# Nanobody substitutions at the surface of maleylacetoacetate isomerase

The target is a bilaterian maleylacetoacetate isomerase, an enzyme of phenylalanine and tyrosine breakdown. Its site comprises several helices and neighbouring loops, and the binder is a 124-residue nanobody.

Target sequence: MQAGKPVLYSYFRSSCSWRVRIALALKGIDYDILPISLIKDGGQQFTKEFKTLNPMSQVPTLKIDGIILTQSLAIIEYLEETRPTPVRLLPQDPKKRAHVRMISDLIASGIQPLQNLSVLKKVGQETQLAWAQAVINSGFGALEHVLQSTAGKYCVGNEISMADLCLVPQVANAERFKVDLSSYPTINRINKTLLTMEAFQVSHPSRQPDTPPEFQA

Starting binder sequence: DVQLVESGGGLVQPGGSLRLSCAYSGSFTIFDKIDWYRQAPGKERELVAGIARFGYYKADSTNYADSVKGRFTISRDSAKNTVYLQMNSLKPEDTAVYYCNAQFDLEDDGLDYWGQGTQVTVSS

In silico complex, binder last:
């Protein structure tokens, strides 16, 4: 039973929130954004109100169909199962689908969490920038290799998938950490292609309700 | 351990100019957003100018409070980890302590750093 319009608790520059915004845009799902500032009031994700929704104190959090979902890949797979049109994000072929999940997990488990601020605050005597760069370069090196056998127009063949929804936000993370994308030509090409698509443009961090004026497109 | 240090304040006559500097150092030097605020005695701290970018090599975007637009210019020198506020055509109402603010947000948390401030006094 539909309990109302979906609500996405989102921060405009969260890469994980961006993955979900792209999915919602591609599936043509109308939704409301409830901004959660990671800076204001010491981090609004840490309020008692938000912790009731997500005890990990993280965005994205999606309220949909009378349930509350967290974890961007779990959210995207729920949307795939319940809203299979107009765009599928997981291939019907099991081998291609495994490659989509493999790439998505490489980014969402193997790169992004290790460069998060909670981890950077805990790294020892090394600079936090150098740590983040090392994690991203190691992950992108592996991903560039994987893409040699999986890529077509997109990460897996010529149809957009969940892997692409993970890639674009992670490239933006890389750019924030001064990572040189010229070392990863396949990643760079796919990213540029995806950013020309409407779903990636309307979901972009520069075009969200909580985007500060200095970041607006 | 991040530190922001403002400098360049002082006493200047109306119509004069000053250049403020905000030097940032420590474990993080890649701030996307750095703002200048000011606070006059008995008043609330107000935004003066901001500078922001989506990535280290991306072009900066700037914004200004209406009261300073056309007179103040914010700029960034990433190689020196410094942001400048060029203040021209200064008026007595620009008298305040000027603070540098740097923000860094990343996925699951955010940081909000402030400098100690530098006094600007516009008086004949």
């Amino acid at each position: 039973m539909q309990a109302g319009k979906p609500v996405l608790y989102s921060y405009f520059r969260s890469s994980c929130s961006w993955r979900v915004r792209i999915a919602l845009a591609l599936k043509g799902i109308d939704y409301d954004i409830l901004p959660i500032s990671l800076i204001k009031d010491g981090g609004q994700q840490f309020t008692k109100e938000f912790k009731t929704l997500n005890p990990m104190s993280q965005v994205p959090t999606l309220k949909i169909d009378g349930i509350i979902l967290t974890q961007s890949l779990a959210i995207i797979e729920y949307l795939e199962e319940t809203r299979p049109t107009p765009v599928r994000l997981l291939p019907q072929d099991p081998k291609k689908r495994a490659h989509v999940r493999m790439i998505s997990d490489l980014i969402a488990s193997g790169i992004q969490p290790l460069q998060n601020l909670s981890v950077l605050k805990k790294v020892g005597q090394e600079t936090q920038l150098a740590w983040a760069q090392a994690v991203i370069n190691s992950g992108f090196g592996a991903l560039e290799h994987v893409l040699q056998s999986t890529a077509g127009k997109y990460c897996v063949g010529n149809e957009i998938s969940m892997a692409d929804l993970c890639l674009v936000p992670q490239v933006a993370n890389a750019e924030r950490f001064k990572v040189d994308l010229s070392s990863y030509p396949t990643i760079n090409r796919i990213n540029k292609t995806l950013l020309t698509m409407e779903a990636f443009q309307v979901s972009h961090p520069s075009r969200q309700p909580d985007t500060p004026p200095e970041f607006q497109a | 351990d991040v530190q922001l240090v403002e400098s360049g304040g002082g006493l200047v006559q109306p119509g004069g100019s000053l250049r403020l500097s905000c030097a940032y150092s420590g474990s993080f030097t890649i701030f996307d957003k750095i703002d200048w605020y000011r606070q006059a005695p008995g008043k609330e701290r107000e935004l003066v100018a901001g500078i922001a970018r989506f990535g280290y090599y991306k072009a900066d975007s700037t914004n200004y409070a209406d009261s300073v637009k056309g007179r103040f210019t914010i700029s960034r020198d990433s190689a020196k980890n410094t942001v400048y506020l060029q203040m021209n055509s200064l008026k007595p109402e620009d008298t305040a302590v000027y603070y540098c603010n740097a923000q860094f947000d990343l996925e699951d948390d955010g940081l909000d750093y402030w400098g100690q401030g530098t006094q600007v006094t516009v008086s004949s």

All structures and binding effects described here are computed rather than measured. Numbering is sequential along each chain and follows no antibody scheme. Each variant is compared with its parent, the best design up to that point.

## F104G

Binder F104, in CDR3, rests against target L117 and F177. With F104G, the binder is predicted to bind about as before, and the parent is retained.

Glycine only grazes target I39, and binder I30 loses its packing, but binder L106 gains contacts with target L120 and R176. This redistribution may offset the missing ring.

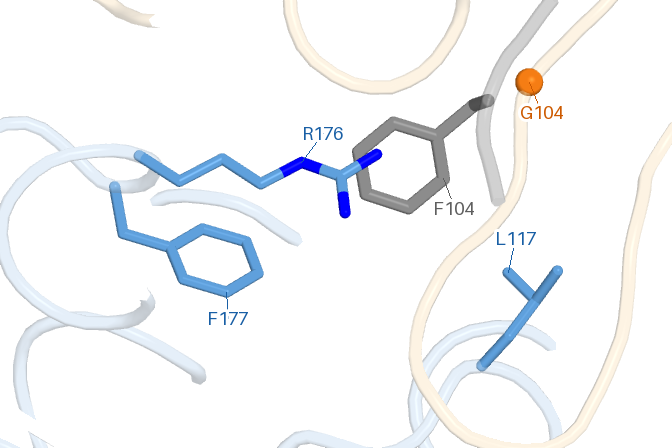
F104G beside target L117, R176 and F177, with the old side chain in gray, the new in orange and target residues in blue. These views use one predicted model apiece and draw its polar contacts as dashes; the text follows the consensus of the predictions, so the two can differ.

## E107T

Binder E107, in CDR3, hydrogen-bonds to target S15 and N173 and lies against Q112 and N116. Carrying E107T, the binder is expected to bind less readily, so the substitution is dropped.

Threonine keeps the bonds to target S15 and touches C16, but no longer reaches N173, Q112 or N116. This polar recess probably prefers the length and charge of glutamate.

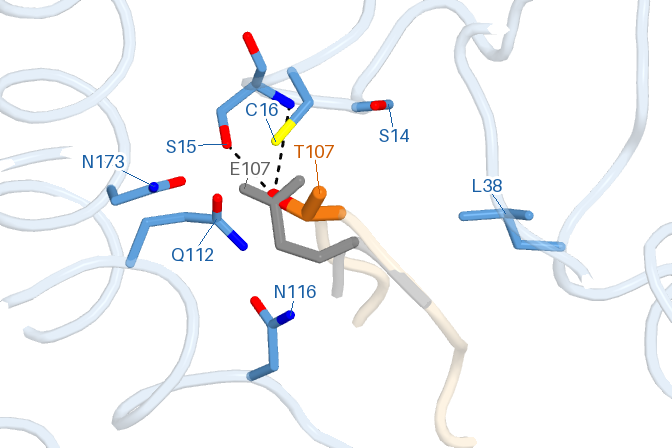
E107T with target S14, S15, C16, Q112, N116 and N173.

## G110Y

Binder G110, in CDR3, makes only glancing contact with target L38, I39 and L117. Predicted engagement intensifies with G110Y, and this variant becomes the parent.

Tyrosine packs against target I39, while its backbone hydrogen-bonds to K121. The ring plausibly covers hydrophobic surface that glycine cannot, outweighing losses that include the salt bridge from binder D105 to target R176.

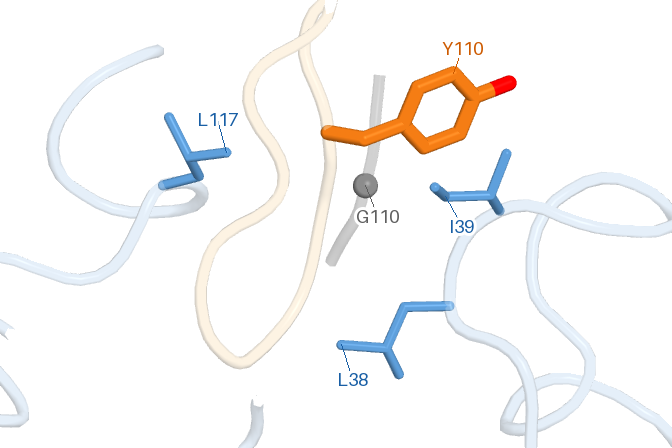
G110Y with target L38, I39 and L117.

## I30V+F54K+G55I

Binder I30, in CDR1, touches target L129 and F177. In CDR2, F54 lies on target P205, S206 and F215, while G55 scarcely meets target E175 and R176. According to the structural model, I30V+F54K+G55I increases binding, and all three substitutions are carried forward.

V30 keeps the isoleucine's partners and adds target K178. K54 trades the ring's packing for a hydrogen bond to the target Q216 backbone. I55 packs against target E175 and R176, whose backbones now also bond to binder R53. A closer fit of CDR2 may explain the gain, although no substitution is tested alone.

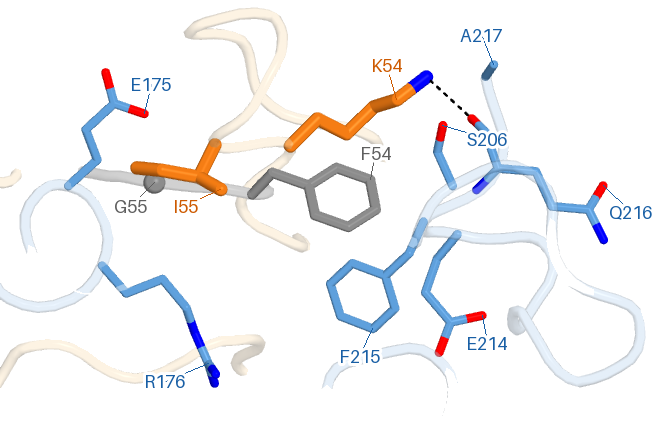
F54K and G55I with target E175, R176, S206, F215 and Q216.

## E107M

In the current parent, binder E107 hydrogen-bonds to target S14 and S15 and to the backbone of S15 and C16. The E107M variant is predicted to associate less readily and is set aside.

Methionine preserves the packing against target S14, C16 and N116 but forms none of those bonds. Together with E107T, this suggests that neither bulk nor a short hydroxyl side chain replaces the carboxylate.

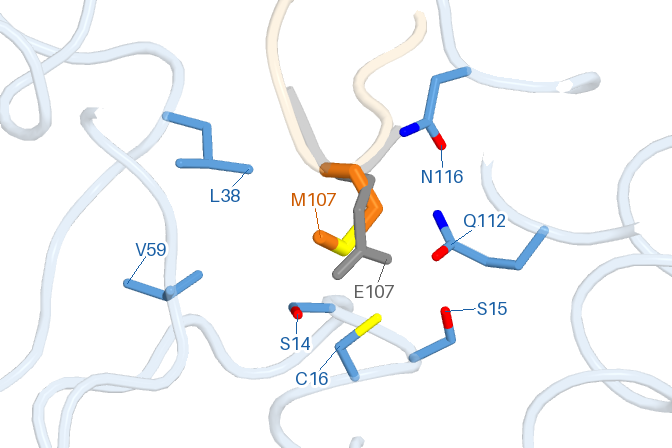
E107M with target S14, S15, C16 and N116.

## F104W+D105S

Binder F104 contacts target L117, R176 and F177. Its neighbour D105 forms a salt bridge with target R13, hydrogen-bonds to Y11 and touches I39. The computed effect of F104W+D105S on binding is strongly detrimental, and the parent stands.

Tryptophan meets the same residues as phenylalanine. Serine retains the bond to target Y11 but loses the salt bridge. Removing the charge opposite target R13 is a plausible cause, though strain from the larger ring cannot be excluded.

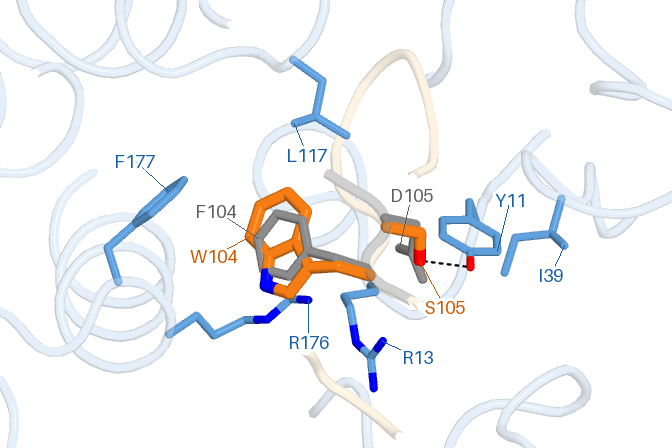
F104W+D105S with target Y11, R13, I39, L117, R176 and F177.

## I34V

Binder I34, in CDR1, has no persistent contact with the target. With I34V, the binder is expected to bind much as before, and the parent is unchanged.

Valine likewise stays out of the interface, where the loss of one methyl group appears to matter little.

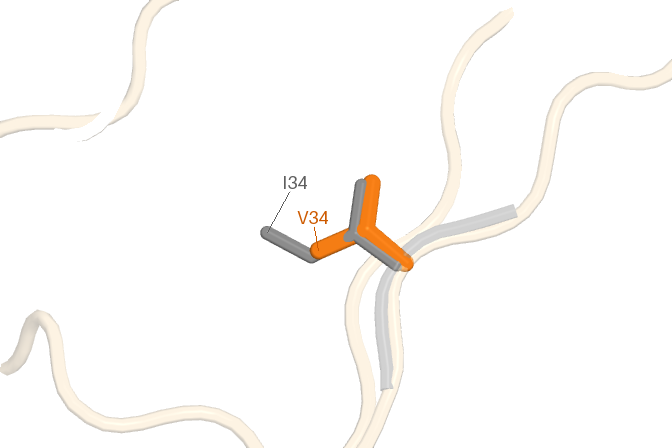
I34V, with no target residue near enough to be drawn.

## D108Q

Binder D108, in CDR3, sits against target N116 and hydrogen-bonds to the S118 side chain and the backbone of L117 and S118. Once D108Q is introduced, the modelled binder binds less readily, so aspartate stays.

Glutamine gives up these bonds and touches target Q58 instead, while binder E107 loses its hold on target C16. The short carboxylate seems better placed than a longer amide to accept bonds from the target backbone.

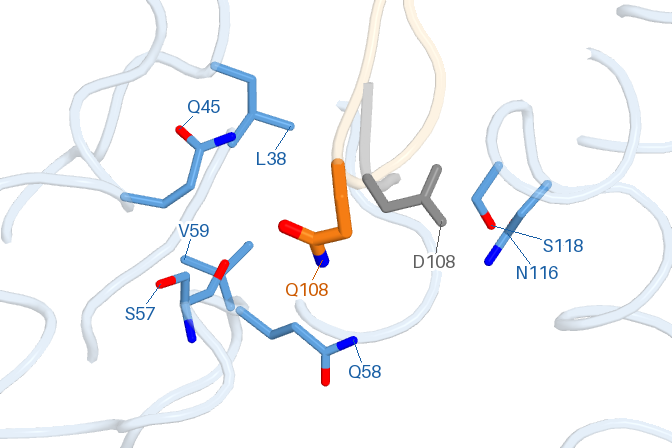
D108Q with target Q45, Q58, N116 and S118.

## K54L+Y57G

In CDR2, binder K54 bonds to the backbone of target Q216, and binder Y57 leans on target A217. Computed engagement strengthens with K54L+Y57G, making this variant the parent.

L54 packs against target F215, and G57 makes no lasting contact. Binder I55 leaves target E175 and gains R13 and W18. Leucine's hydrophobic contact and glycine's flexibility may let the loop settle more favorably, but their contributions cannot be separated.

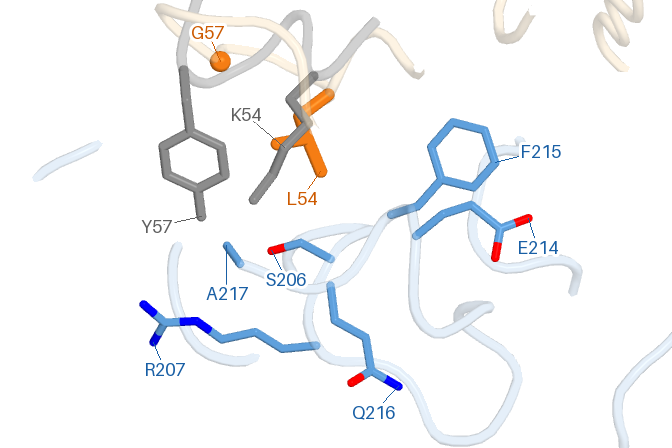
K54L+Y57G with target S206, E214, F215, Q216 and A217.

## V30Y+D32E

Binder V30 lies against target L129, F177 and K178. Binder D32 forms salt bridges with target R13 and R176 and packs against R13 and F215. In the model, V30Y+D32E sharply decreases binding, and neither substitution is kept.

Y30 contacts target R176 and K178, leaving the hydrophobic L129 and F177. E32 preserves both salt bridges but loses its packing. Either enlarged side chain may disturb the seating of CDR1, and intact charge pairs appear insufficient to compensate.

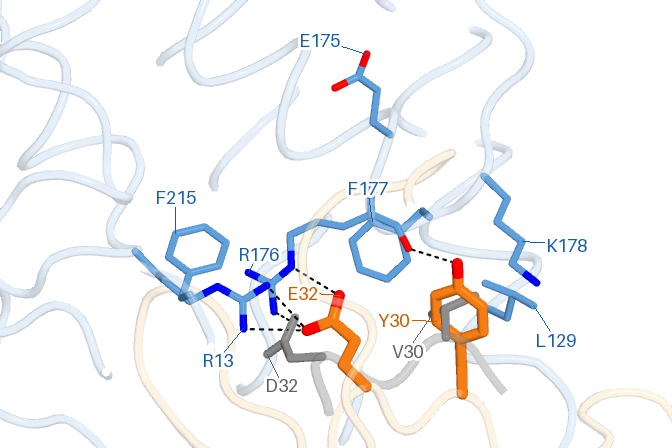
V30Y+D32E with target R13, L129, R176, F177, K178 and F215.

## K33H+F104L

Binder K33, in CDR1, pairs with the charge of target E214 and touches F215, while binder F104 covers target L117, R176 and F177. The K33H+F104L variant is predicted to associate far less readily than the parent and is discarded.

Histidine still meets target E214 and F215, but a hydrogen bond replaces the salt bridge. Leucine only brushes target L117 and R176. The tolerance of F104G points toward the lost charge as a cause, although that result comes from an earlier parent and neither substitution is isolated here.

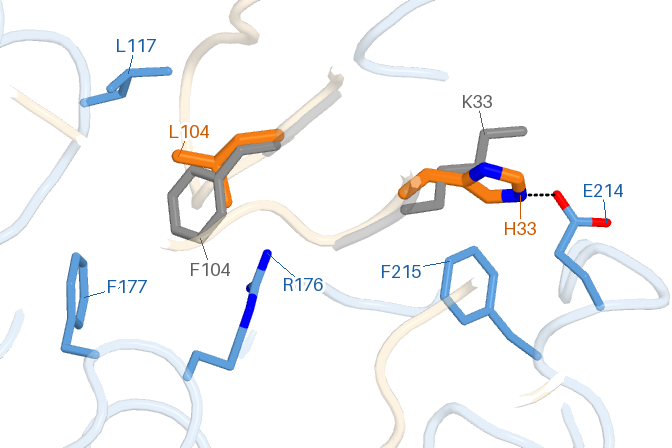
K33H+F104L with target L117, R176, F177, E214 and F215.

## V30M+R53I+D108T

Binder V30 contacts target L129, F177 and K178. Binder R53 bonds to the target backbone at E175 and R176, as binder D108 does at L117 and S118. The predicted effect of V30M+R53I+D108T is highly unfavorable, and the parent remains.

M30 loses target F177, and I53 has no stable partner. T108 keeps a backbone bond to target Q45 but abandons L117 and S118 for Q58, much as glutamine does. Losing both sets of hydrogen bonds probably contributes, though each substitution's share is unknown.

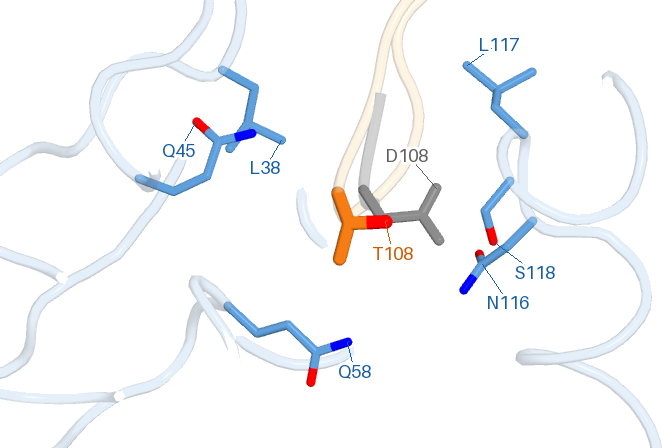
D108T with target Q45, Q58, N116, L117 and S118.

## L111P

Binder L111, late in CDR3, rests on target L117. With L111P, the binder is expected to bind far less avidly, so leucine is retained.

The variant cannot be placed reliably on the target, so contacts offer no explanation. Proline restricts the backbone and lacks an amide hydrogen, which may distort CDR3.

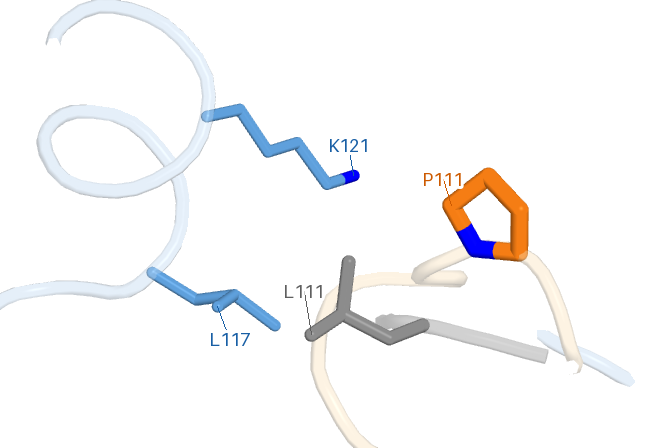
L111P with target L117 and K121.

## Y56L

Binder Y56, in CDR2, occupies a pocket lined by target W18, V168, V171, A172, E175, N191 and L195. It hydrogen-bonds to N191 and the backbone of V168 and A172. Bearing Y56L, the binder is predicted to bind less readily, and tyrosine is kept.

Leucine touches only target L195 and H204, and binder I55 loses its packing against target W18 and R176. The pocket likely favors a large ring combined with hydrogen-bonding capacity over hydrophobicity alone.

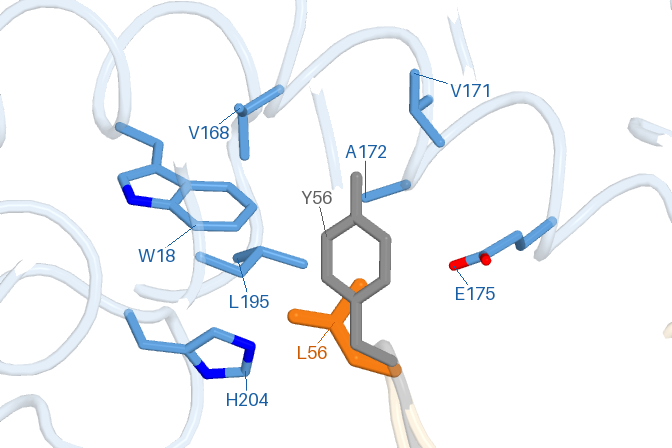
Y56L with target W18, V168, V171, A172, E175, L195 and H204.

## I30V+F54L+G55I+Y57G+G110Y

The best design overall carries I30V+F54L+G55I+Y57G+G110Y. Its predicted binding is far better than that of the starting nanobody, and its interface is modelled with confidence.

Final binder sequence: DVQLVESGGGLVQPGGSLRLSCAYSGSFTVFDKIDWYRQAPGKERELVAGIARLIYGKADSTNYADSVKGRFTISRDSAKNTVYLQMNSLKPEDTAVYYCNAQFDLEDDYLDYWGQGTQVTVSS

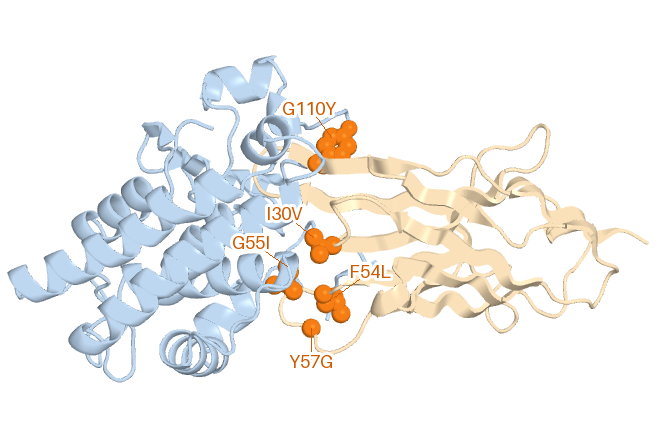
The final complex, with the target in pale blue, the binder in pale orange and side chains that differ from the start as orange spheres.

## What the target wants from a binder

The predictions favor an acidic CDR3 flanked by hydrophobic residues. Binder E107 bonds to target S14 through C16, and binder D108 to target L117 and S118, with single substitutions supporting both carboxylates. Nearby, tyrosine at binder position 110 covers target I39, and leucine at 111 rests on target L117.

In CDR2, the model prefers tyrosine at 56 for the pocket between target W18 and N191. Combined substitutions also support aliphatic residues at binder positions 54 and 55, glycine at 57 and arginine at 53. Similarly indirect evidence favors a compact hydrophobic residue at 30, aspartates at 32 and 105 facing target R13 and R176, and lysine at 33 facing target E214.

Valine at binder position 34 and, in the starting design, glycine at 104 are tolerated without predicted gain. The predictions argue against neutralizing the charged anchors, enlarging positions 30 and 32 together, replacing the ring at 56 with leucine, or placing proline at 111.